Engineer: The target is a bacterial DUF7768 domain-containing protein: MSVWHRGGAAGFIPAARKENKLAYICSPYRGNAYKRIRNIAYARHITRVALELGYTPIATHLYLPQILNDDIPAQRRRGLKAGKDILNTCGTIIIGAKYGISEGMASEIEAATGKDTIIII
The starting nanobody, numbered sequentially like the target, is: EVQLVESGGGLVQPGGSLRLSCAASGFTDDNYVIAWFRQAPGKEREGVSGILVAGGLTYYADSVKGRFTISSDNAKNTVYLQMNSLRPEDTAVYYCARDAGTIVRAGNSRSYAYWGKGTLVTVSS

Predicted starting complex, target first:
Amino acid sequence: MSVWHRGGAAGFIPAARKENKLAYICSPYRGNAYKRIRNIAYARHITRVALELGYTPIATHLYLPQILNDDIPAQRRRGLKAGKDILNTCGTIIIGAKYGISEGMASEIEAATGKDTIIII
Amino acid sequence: EVQLVESGGGLVQPGGSLRLSCAASGFTDDNYVIAWFRQAPGKEREGVSGILVAGGLTYYADSVKGRFTISSDNAKNTVYLQMNSLRPEDTAVYYCARDAGTIVRAGNSRSYAYWGKGTLVTVSS
Repeated sequence: MSVWHRGGAAGFIPAARKENKLAYICSPYRGNAYKRIRNIAYARHITRVALELGYTPIATHLYLPQILNDDIPAQRRRGLKAGKDILNTCGTIIIGAKYGISEGMASEIEAATGKDTIIII
Repeated sequence: EVQLVESGGGLVQPGGSLRLSCAASGFTDDNYVIAWFRQAPGKEREGVSGILVAGGLTYYADSVKGRFTISSDNAKNTVYLQMNSLRPEDTAVYYCARDAGTIVRAGNSRSYAYWGKGTLVTVSS
């Protein structure tokens, strides 16, 4: 079901709609087979929490690695660029810190300077 | 019992520097967020900076980026805010705060359950 409204000057203006609700999900991905399964489950958990908080989450590491092989350098670079482009459109970064801050996460967090930041411990 | 004690406030001229300290005690957790907030007279309290003590993740308000640096000394359970290039608009009571649990919204005072009593910083000629 799609719920959207068009209004004139006095149209629909909910307070929550004035803010950019896109939230980039920053959590670990890489590791051995065990860590990858754990990290995917954690990313799904963080994404659910973001939905419950009223954000529209974007977790690129939940889908881009299904399309690009992260073990091939050129494909990893392309995936990282795509993630950064999406991050740049988000008003919020949500950082899942339970398993630490990886080098890739640190790079994303640096690129997110100025955005609203949520840390999930 | 959880306590946060700020120190290091004072009077400083524009362009000067101060280092604030937040000594934390009574915490048993290995990982938590400590943040600095400030409140100028007649203004709402605003977030300044924060740090996730294990992992070194930091954040800064736009108004202080490049001038303020947050750091932690985990052996002393102390978080520092180095404030450089101070301006009159930095005048405020500065509070340190510790997260309320699993979710921390940077700059949102409602994410924090434990608060110090504050230390006054005055930047004036």

Analyst: All structures and binding changes here are computational predictions, not observations.

Engineer: The first round is A106V/R110L in CDR3. Ala106 rests against target Thr117 and shares a backbone hydrogen bond with it, while Arg110 has no stable target contact. What happens?

Analyst: The modelled interaction gets stronger, making this the incumbent, the design that further edits build on. Val106 keeps both contacts and also reaches target Ile119, while Leu110 stays uninvolved. The added hydrophobic packing probably helps, though the two edits cannot be separated.

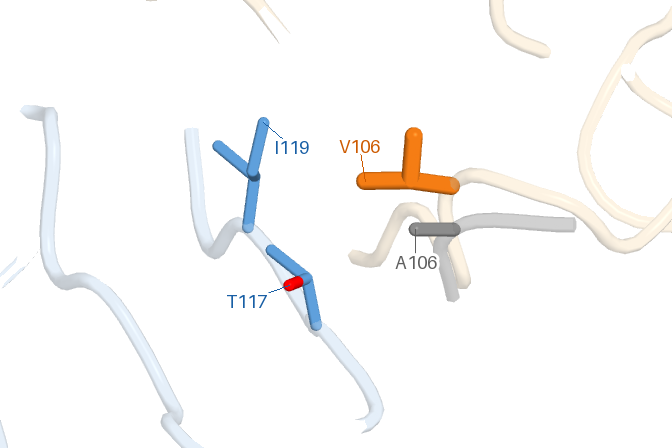
A106V, with the old side chain in gray, the new one in orange, and target Thr117 and Ile119 in blue. In every panel, a dashed line is a polar contact in that particular model; some don't hold up in repeat predictions, and the text doesn't count them.

Engineer: What about N31F in CDR1, where Asn31 lies against target Ile121?

Analyst: It is inferior by the score. Phe31 only grazes target Lys98 and Ile121, so the ring seems to add bulk without finding a snug fit.

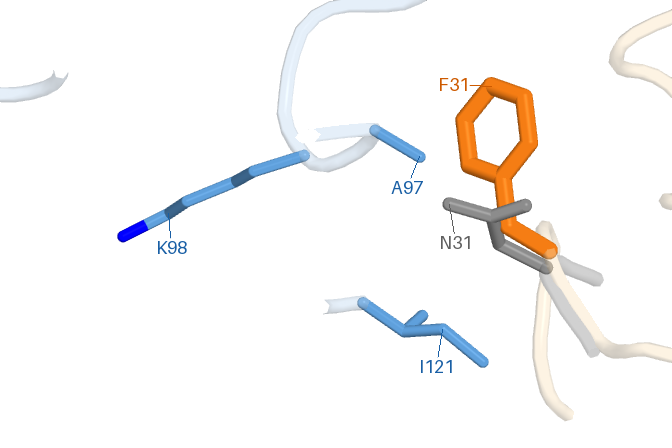
N31F beside target Ala97, Lys98 and Ile121.

Engineer: Next is L57N/V104Y. Leu57 in CDR2 nestles among target Ile95, Ile109 and Ile119, and Val104 in CDR3 pairs its backbone with target Ile119.

Analyst: The modelled interaction gets much weaker, and the binder can no longer be placed reliably. Polar asparagine may suit the isoleucine patch poorly, or tyrosine may crowd the backbone pairing. Neither edit is kept.

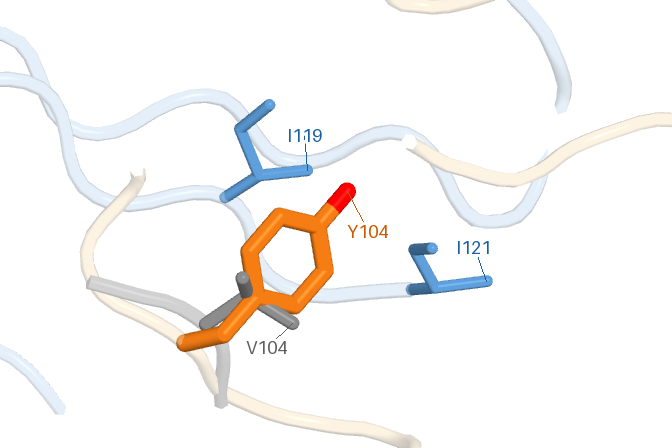
V104Y with target Ile119 and Ile121.

Engineer: And Y32V/D99I? Tyr32 in CDR1 and Asp99 in CDR3 each brush target Ile121.

Analyst: The score is about level, so the incumbent stays. Val32 loses its contact and Ile99 still only skims Ile121, suggesting that neither finds useful hydrophobic packing.

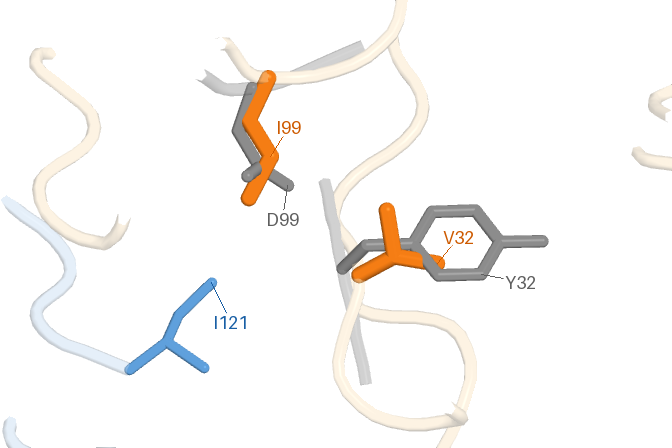
Y32V/D99I near target Ile121.

Engineer: How does R105Y fare? Arg105 in CDR3 hydrogen-bonds to target Tyr55 and leans on target Ile118.

Analyst: The modelled interaction is essentially unchanged, and the edit is not adopted. Tyr105 loses the hydrogen bond but still covers Ile118, so that bond appears dispensable.

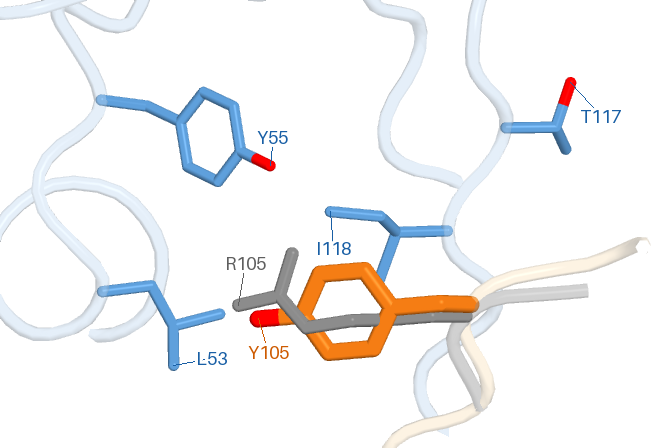
R105Y among target Leu53, Tyr55, Thr117 and Ile118.

Engineer: Now take Y32W/G101N. Both Tyr32 and Gly101, in CDR3, make only light contact with target Ile121.

Analyst: This is inferior to the incumbent by the score. Both replacements remain at the fringe of Ile121, so the contacts do not explain the decline.

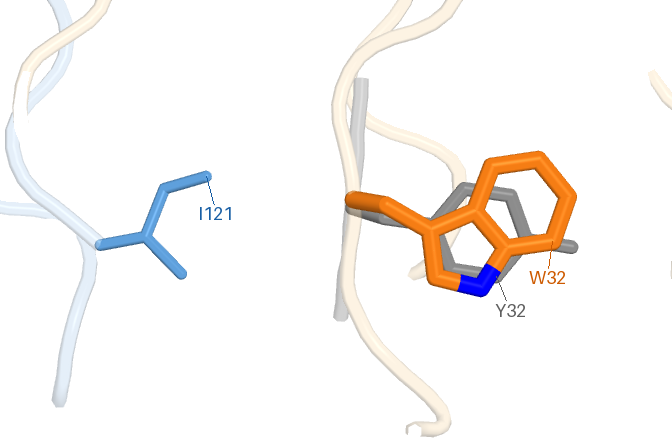
Y32W next to target Ile121.

Engineer: What about G55I/V106L? Gly55 in CDR2 has no lasting target contact, while Val106 bonds to the backbone of target Thr117 and fits against it and Ile119.

Analyst: The modelled interaction gets weaker, even though Ile55 reaches target Ile101 and Leu106 keeps valine's contacts. Leucine may fit less neatly, or CDR2 may need glycine's flexibility.

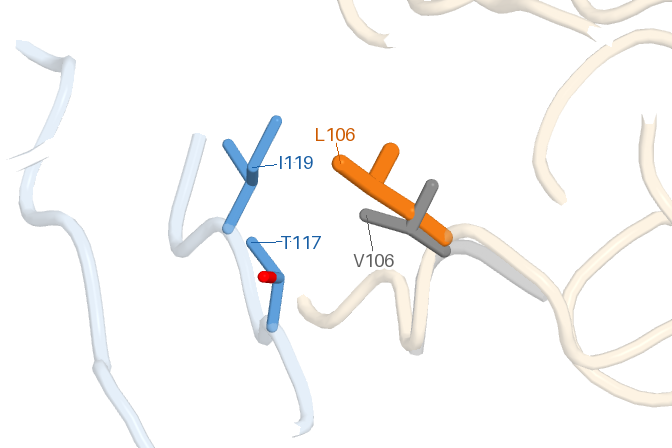
V106L against target Thr117 and Ile119.

Engineer: Then comes D99N, at the aspartate that brushes target Ile121.

Analyst: It is far superior by the score and becomes the incumbent. Asn99 touches Ile121 just as lightly, so the contacts offer no explanation. Losing a negative charge while keeping a similar size and a polar group may help. Isoleucine also removes the charge without a gain, although that edit comes paired with Y32V.

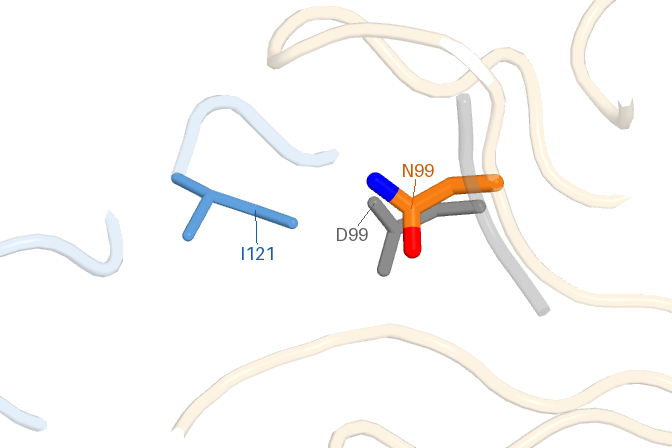
D99N beside target Ile121.

Engineer: How about T102E/V106A? Thr102 in CDR3 shares a backbone hydrogen bond with target Ile121, and Val106 still sits against target Thr117 and Ile119.

Analyst: The modelled interaction weakens. Both positions keep their backbone bonds, but the binder shifts and Ala106 does not reach Ile119. Lost packing would agree with the first round, though glutamate's charge could also contribute.

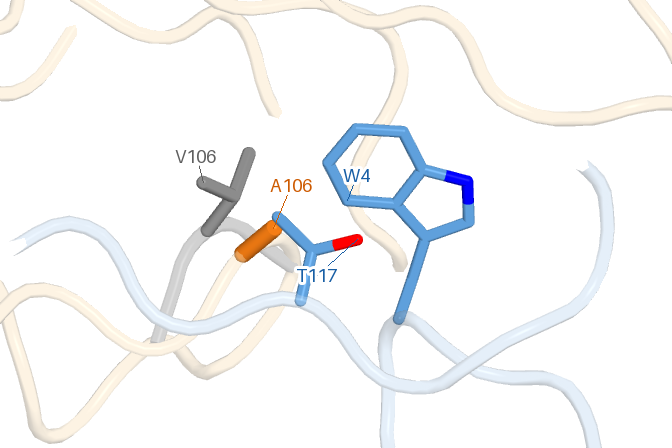
V106A with target Trp4 and Thr117, the old binder overlaid on the new pose.

Engineer: And T102G alone, removing the side chain where the backbone pairs with target Ile121?

Analyst: It roughly ties by the score, leaving the incumbent in place. Gly102 keeps the backbone bond, and the binder's framework Lys65 gains a hydrogen bond to target Thr113. Threonine's side chain seems to contribute little.

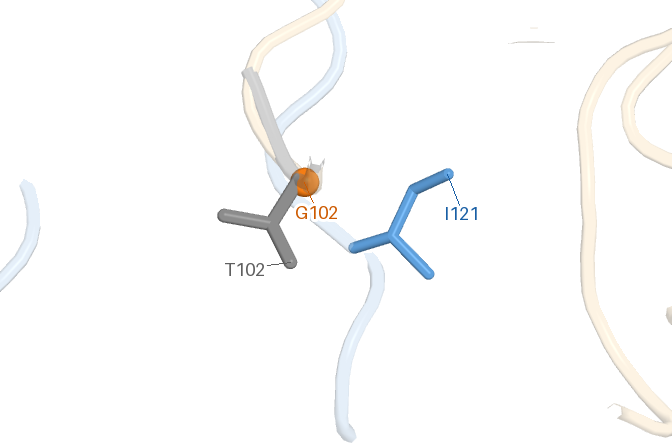
T102G opposite target Ile121.

Engineer: What does T102S do at that same backbone contact?

Analyst: The modelled interaction hardly changes, so threonine stays. Ser102 also bonds to target Ile121, which suggests that several small, neutral residues can serve here.

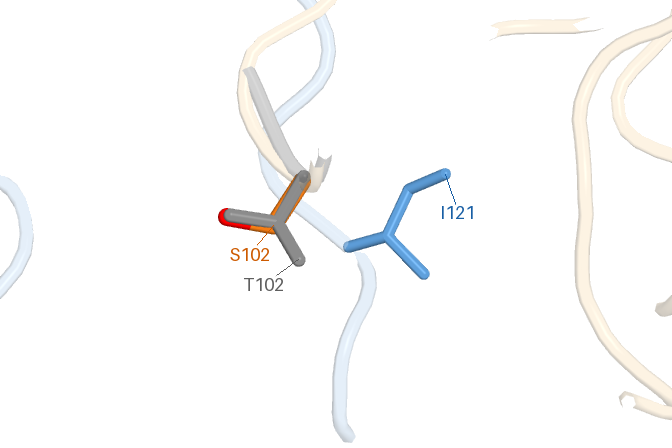
T102S opposite target Ile121.

Engineer: The next round is R105Y/G107F. Arg105 has its bond to target Tyr55 and its contact with Ile118, while Gly107 in CDR3 has no consistent target partner.

Analyst: The pair is superior by the score and joins the incumbent. Tyr105 now lies against both Tyr55 and Ile118, Phe107 makes no stable target contact, and binder Ile103 loses touch with target Leu53. Since R105Y alone is level on an earlier incumbent, Phe107 may shape the loop to seat the tyrosine. However, Asn99 is now present too, so the credit remains uncertain.

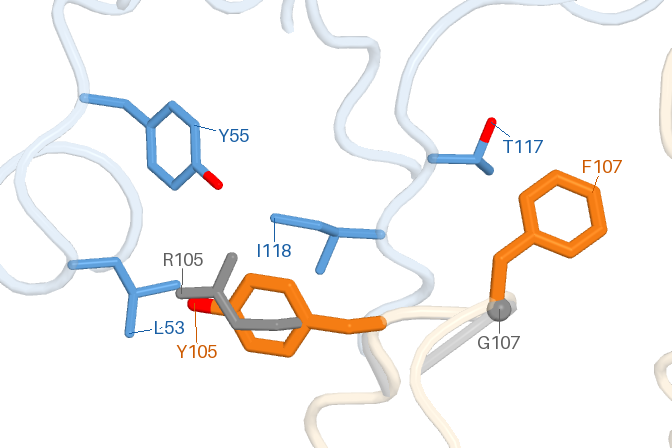
R105Y/G107F with target Leu53, Tyr55, Thr117 and Ile118.

Engineer: What about V106L by itself, replacing the valine that meets target Thr117 and Ile119?

Analyst: The modelled interaction gets weaker. Leu106 keeps its bond and packing with Thr117 but loses Ile119, and new contacts from binder Tyr59 to target Ile95 and Thr117 do not compensate. Valine branches close to the backbone and favors extended conformations, which probably suits pairing with a target strand.

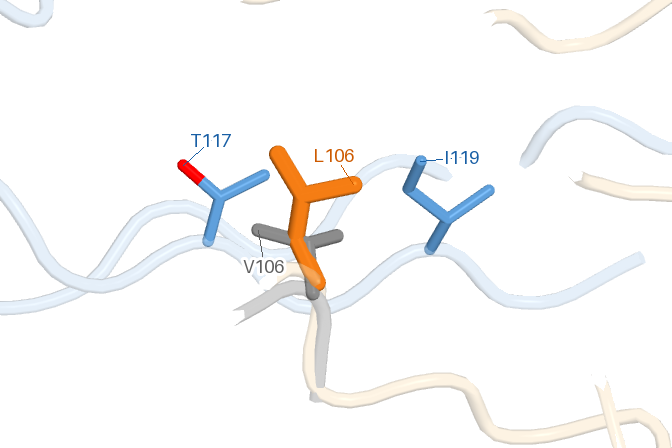
V106L beside target Thr117 and Ile119.

Engineer: And L57Q/Y105G? Leu57 touches target Ile95, Ile101, Ile109 and Ile119, and Tyr105 covers target Tyr55 and Ile118.

Analyst: That is far inferior by the score. The binder shifts, Gln57 retains only Ile109, and Gly105 trades its packing for a backbone bond to target Thr117. Binder Thr102 loses its bond to target Ile121, binder Tyr59 leaves Ile119, and binder Leu52 moves from Ile121 to Ile101. New hydrogen bonds link binder Asn31 to target Ala97 and binder Ile103 to target Ile119, but they apparently cannot replace the hydrophobic packing lost at both edited positions.

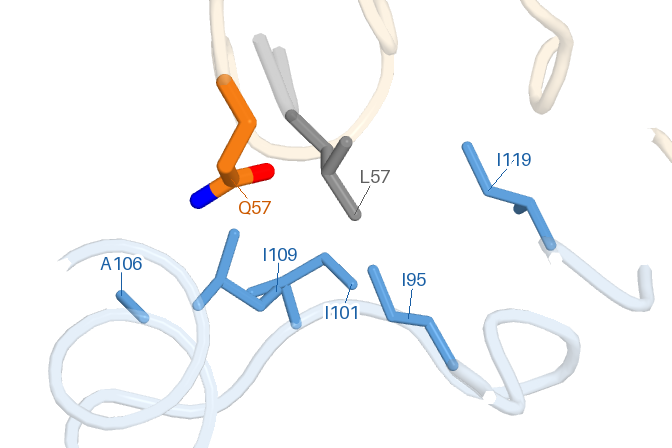
L57Q among target Ile95, Ile101, Ala106, Ile109 and Ile119.

Engineer: How does N31Y/L52W do? Asn31 now just skims target Ile121, and Leu52 in CDR2 presses against it.

Analyst: The modelled interaction is weaker, so neither edit is kept. Tyr31 remains marginal, while Trp52 keeps Ile121 and adds target Ala97. The contacts do not account for the loss, though the larger rings may be hard to accommodate.

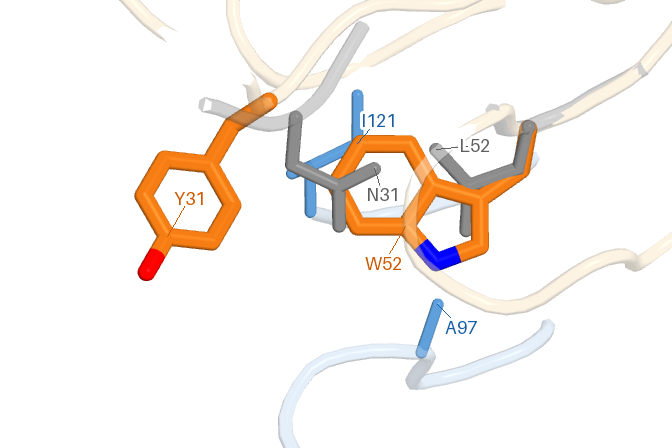
N31Y/L52W near target Ala97 and Ile121, the old binder overlaid on the new pose.

Engineer: Which design comes out best overall?

Analyst: The one carrying D99N/R105Y/A106V/G107F/R110L. It is far superior to the start by the score, and its interface is confidently predicted. Its sequence is: EVQLVESGGGLVQPGGSLRLSCAASGFTDDNYVIAWFRQAPGKEREGVSGILVAGGLTYYADSVKGRFTISSDNAKNTVYLQMNSLRPEDTAVYYCARNAGTIVYVFNSLSYAYWGKGTLVTVSS

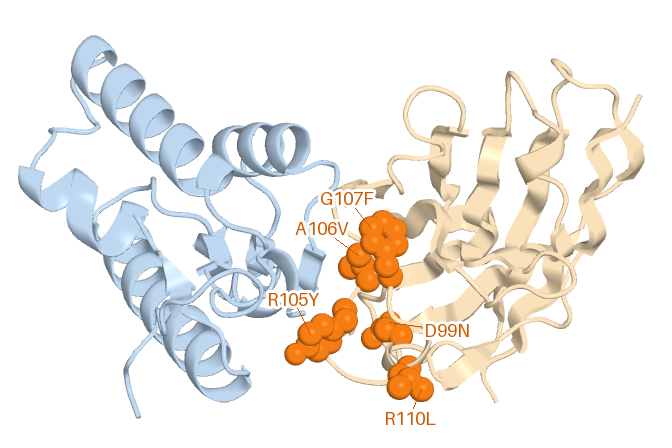
The whole final complex, with the target in pale blue, the binder in pale orange, and side chains that differ from the start as orange spheres.

Engineer: So what does this target want from a binder?

Analyst: The predictions favor a CDR3 that runs along the target's terminal strand and tail, with binder residues 102, 104 and 106 making backbone hydrogen bonds to target Ile121, Ile119 and Thr117, respectively. Position 102 tolerates small, neutral residues, while 106 does best with compact, branched valine. At 105, tyrosine or arginine can engage target Tyr55 and Ile118, with tyrosine favored alongside Phe107. At 99, neutral asparagine is strongly preferred to aspartate.

CDR2 supplies hydrophobic side chains: Leu57 in the target's isoleucine cluster, Leu52 on target Ile121 and Tyr59 on target Ile119. Framework Lys65 adds a salt bridge to target Glu110 and a hydrogen bond to target Thr113.

The predictions disfavor leucine at binder position 106 and phenylalanine at 31. With less certainty, because those edits come in pairs, they also argue against polar residues at 57, glutamate at 102, glycine at 105, alanine at 106, and bulkier rings at 32, 52 or 104.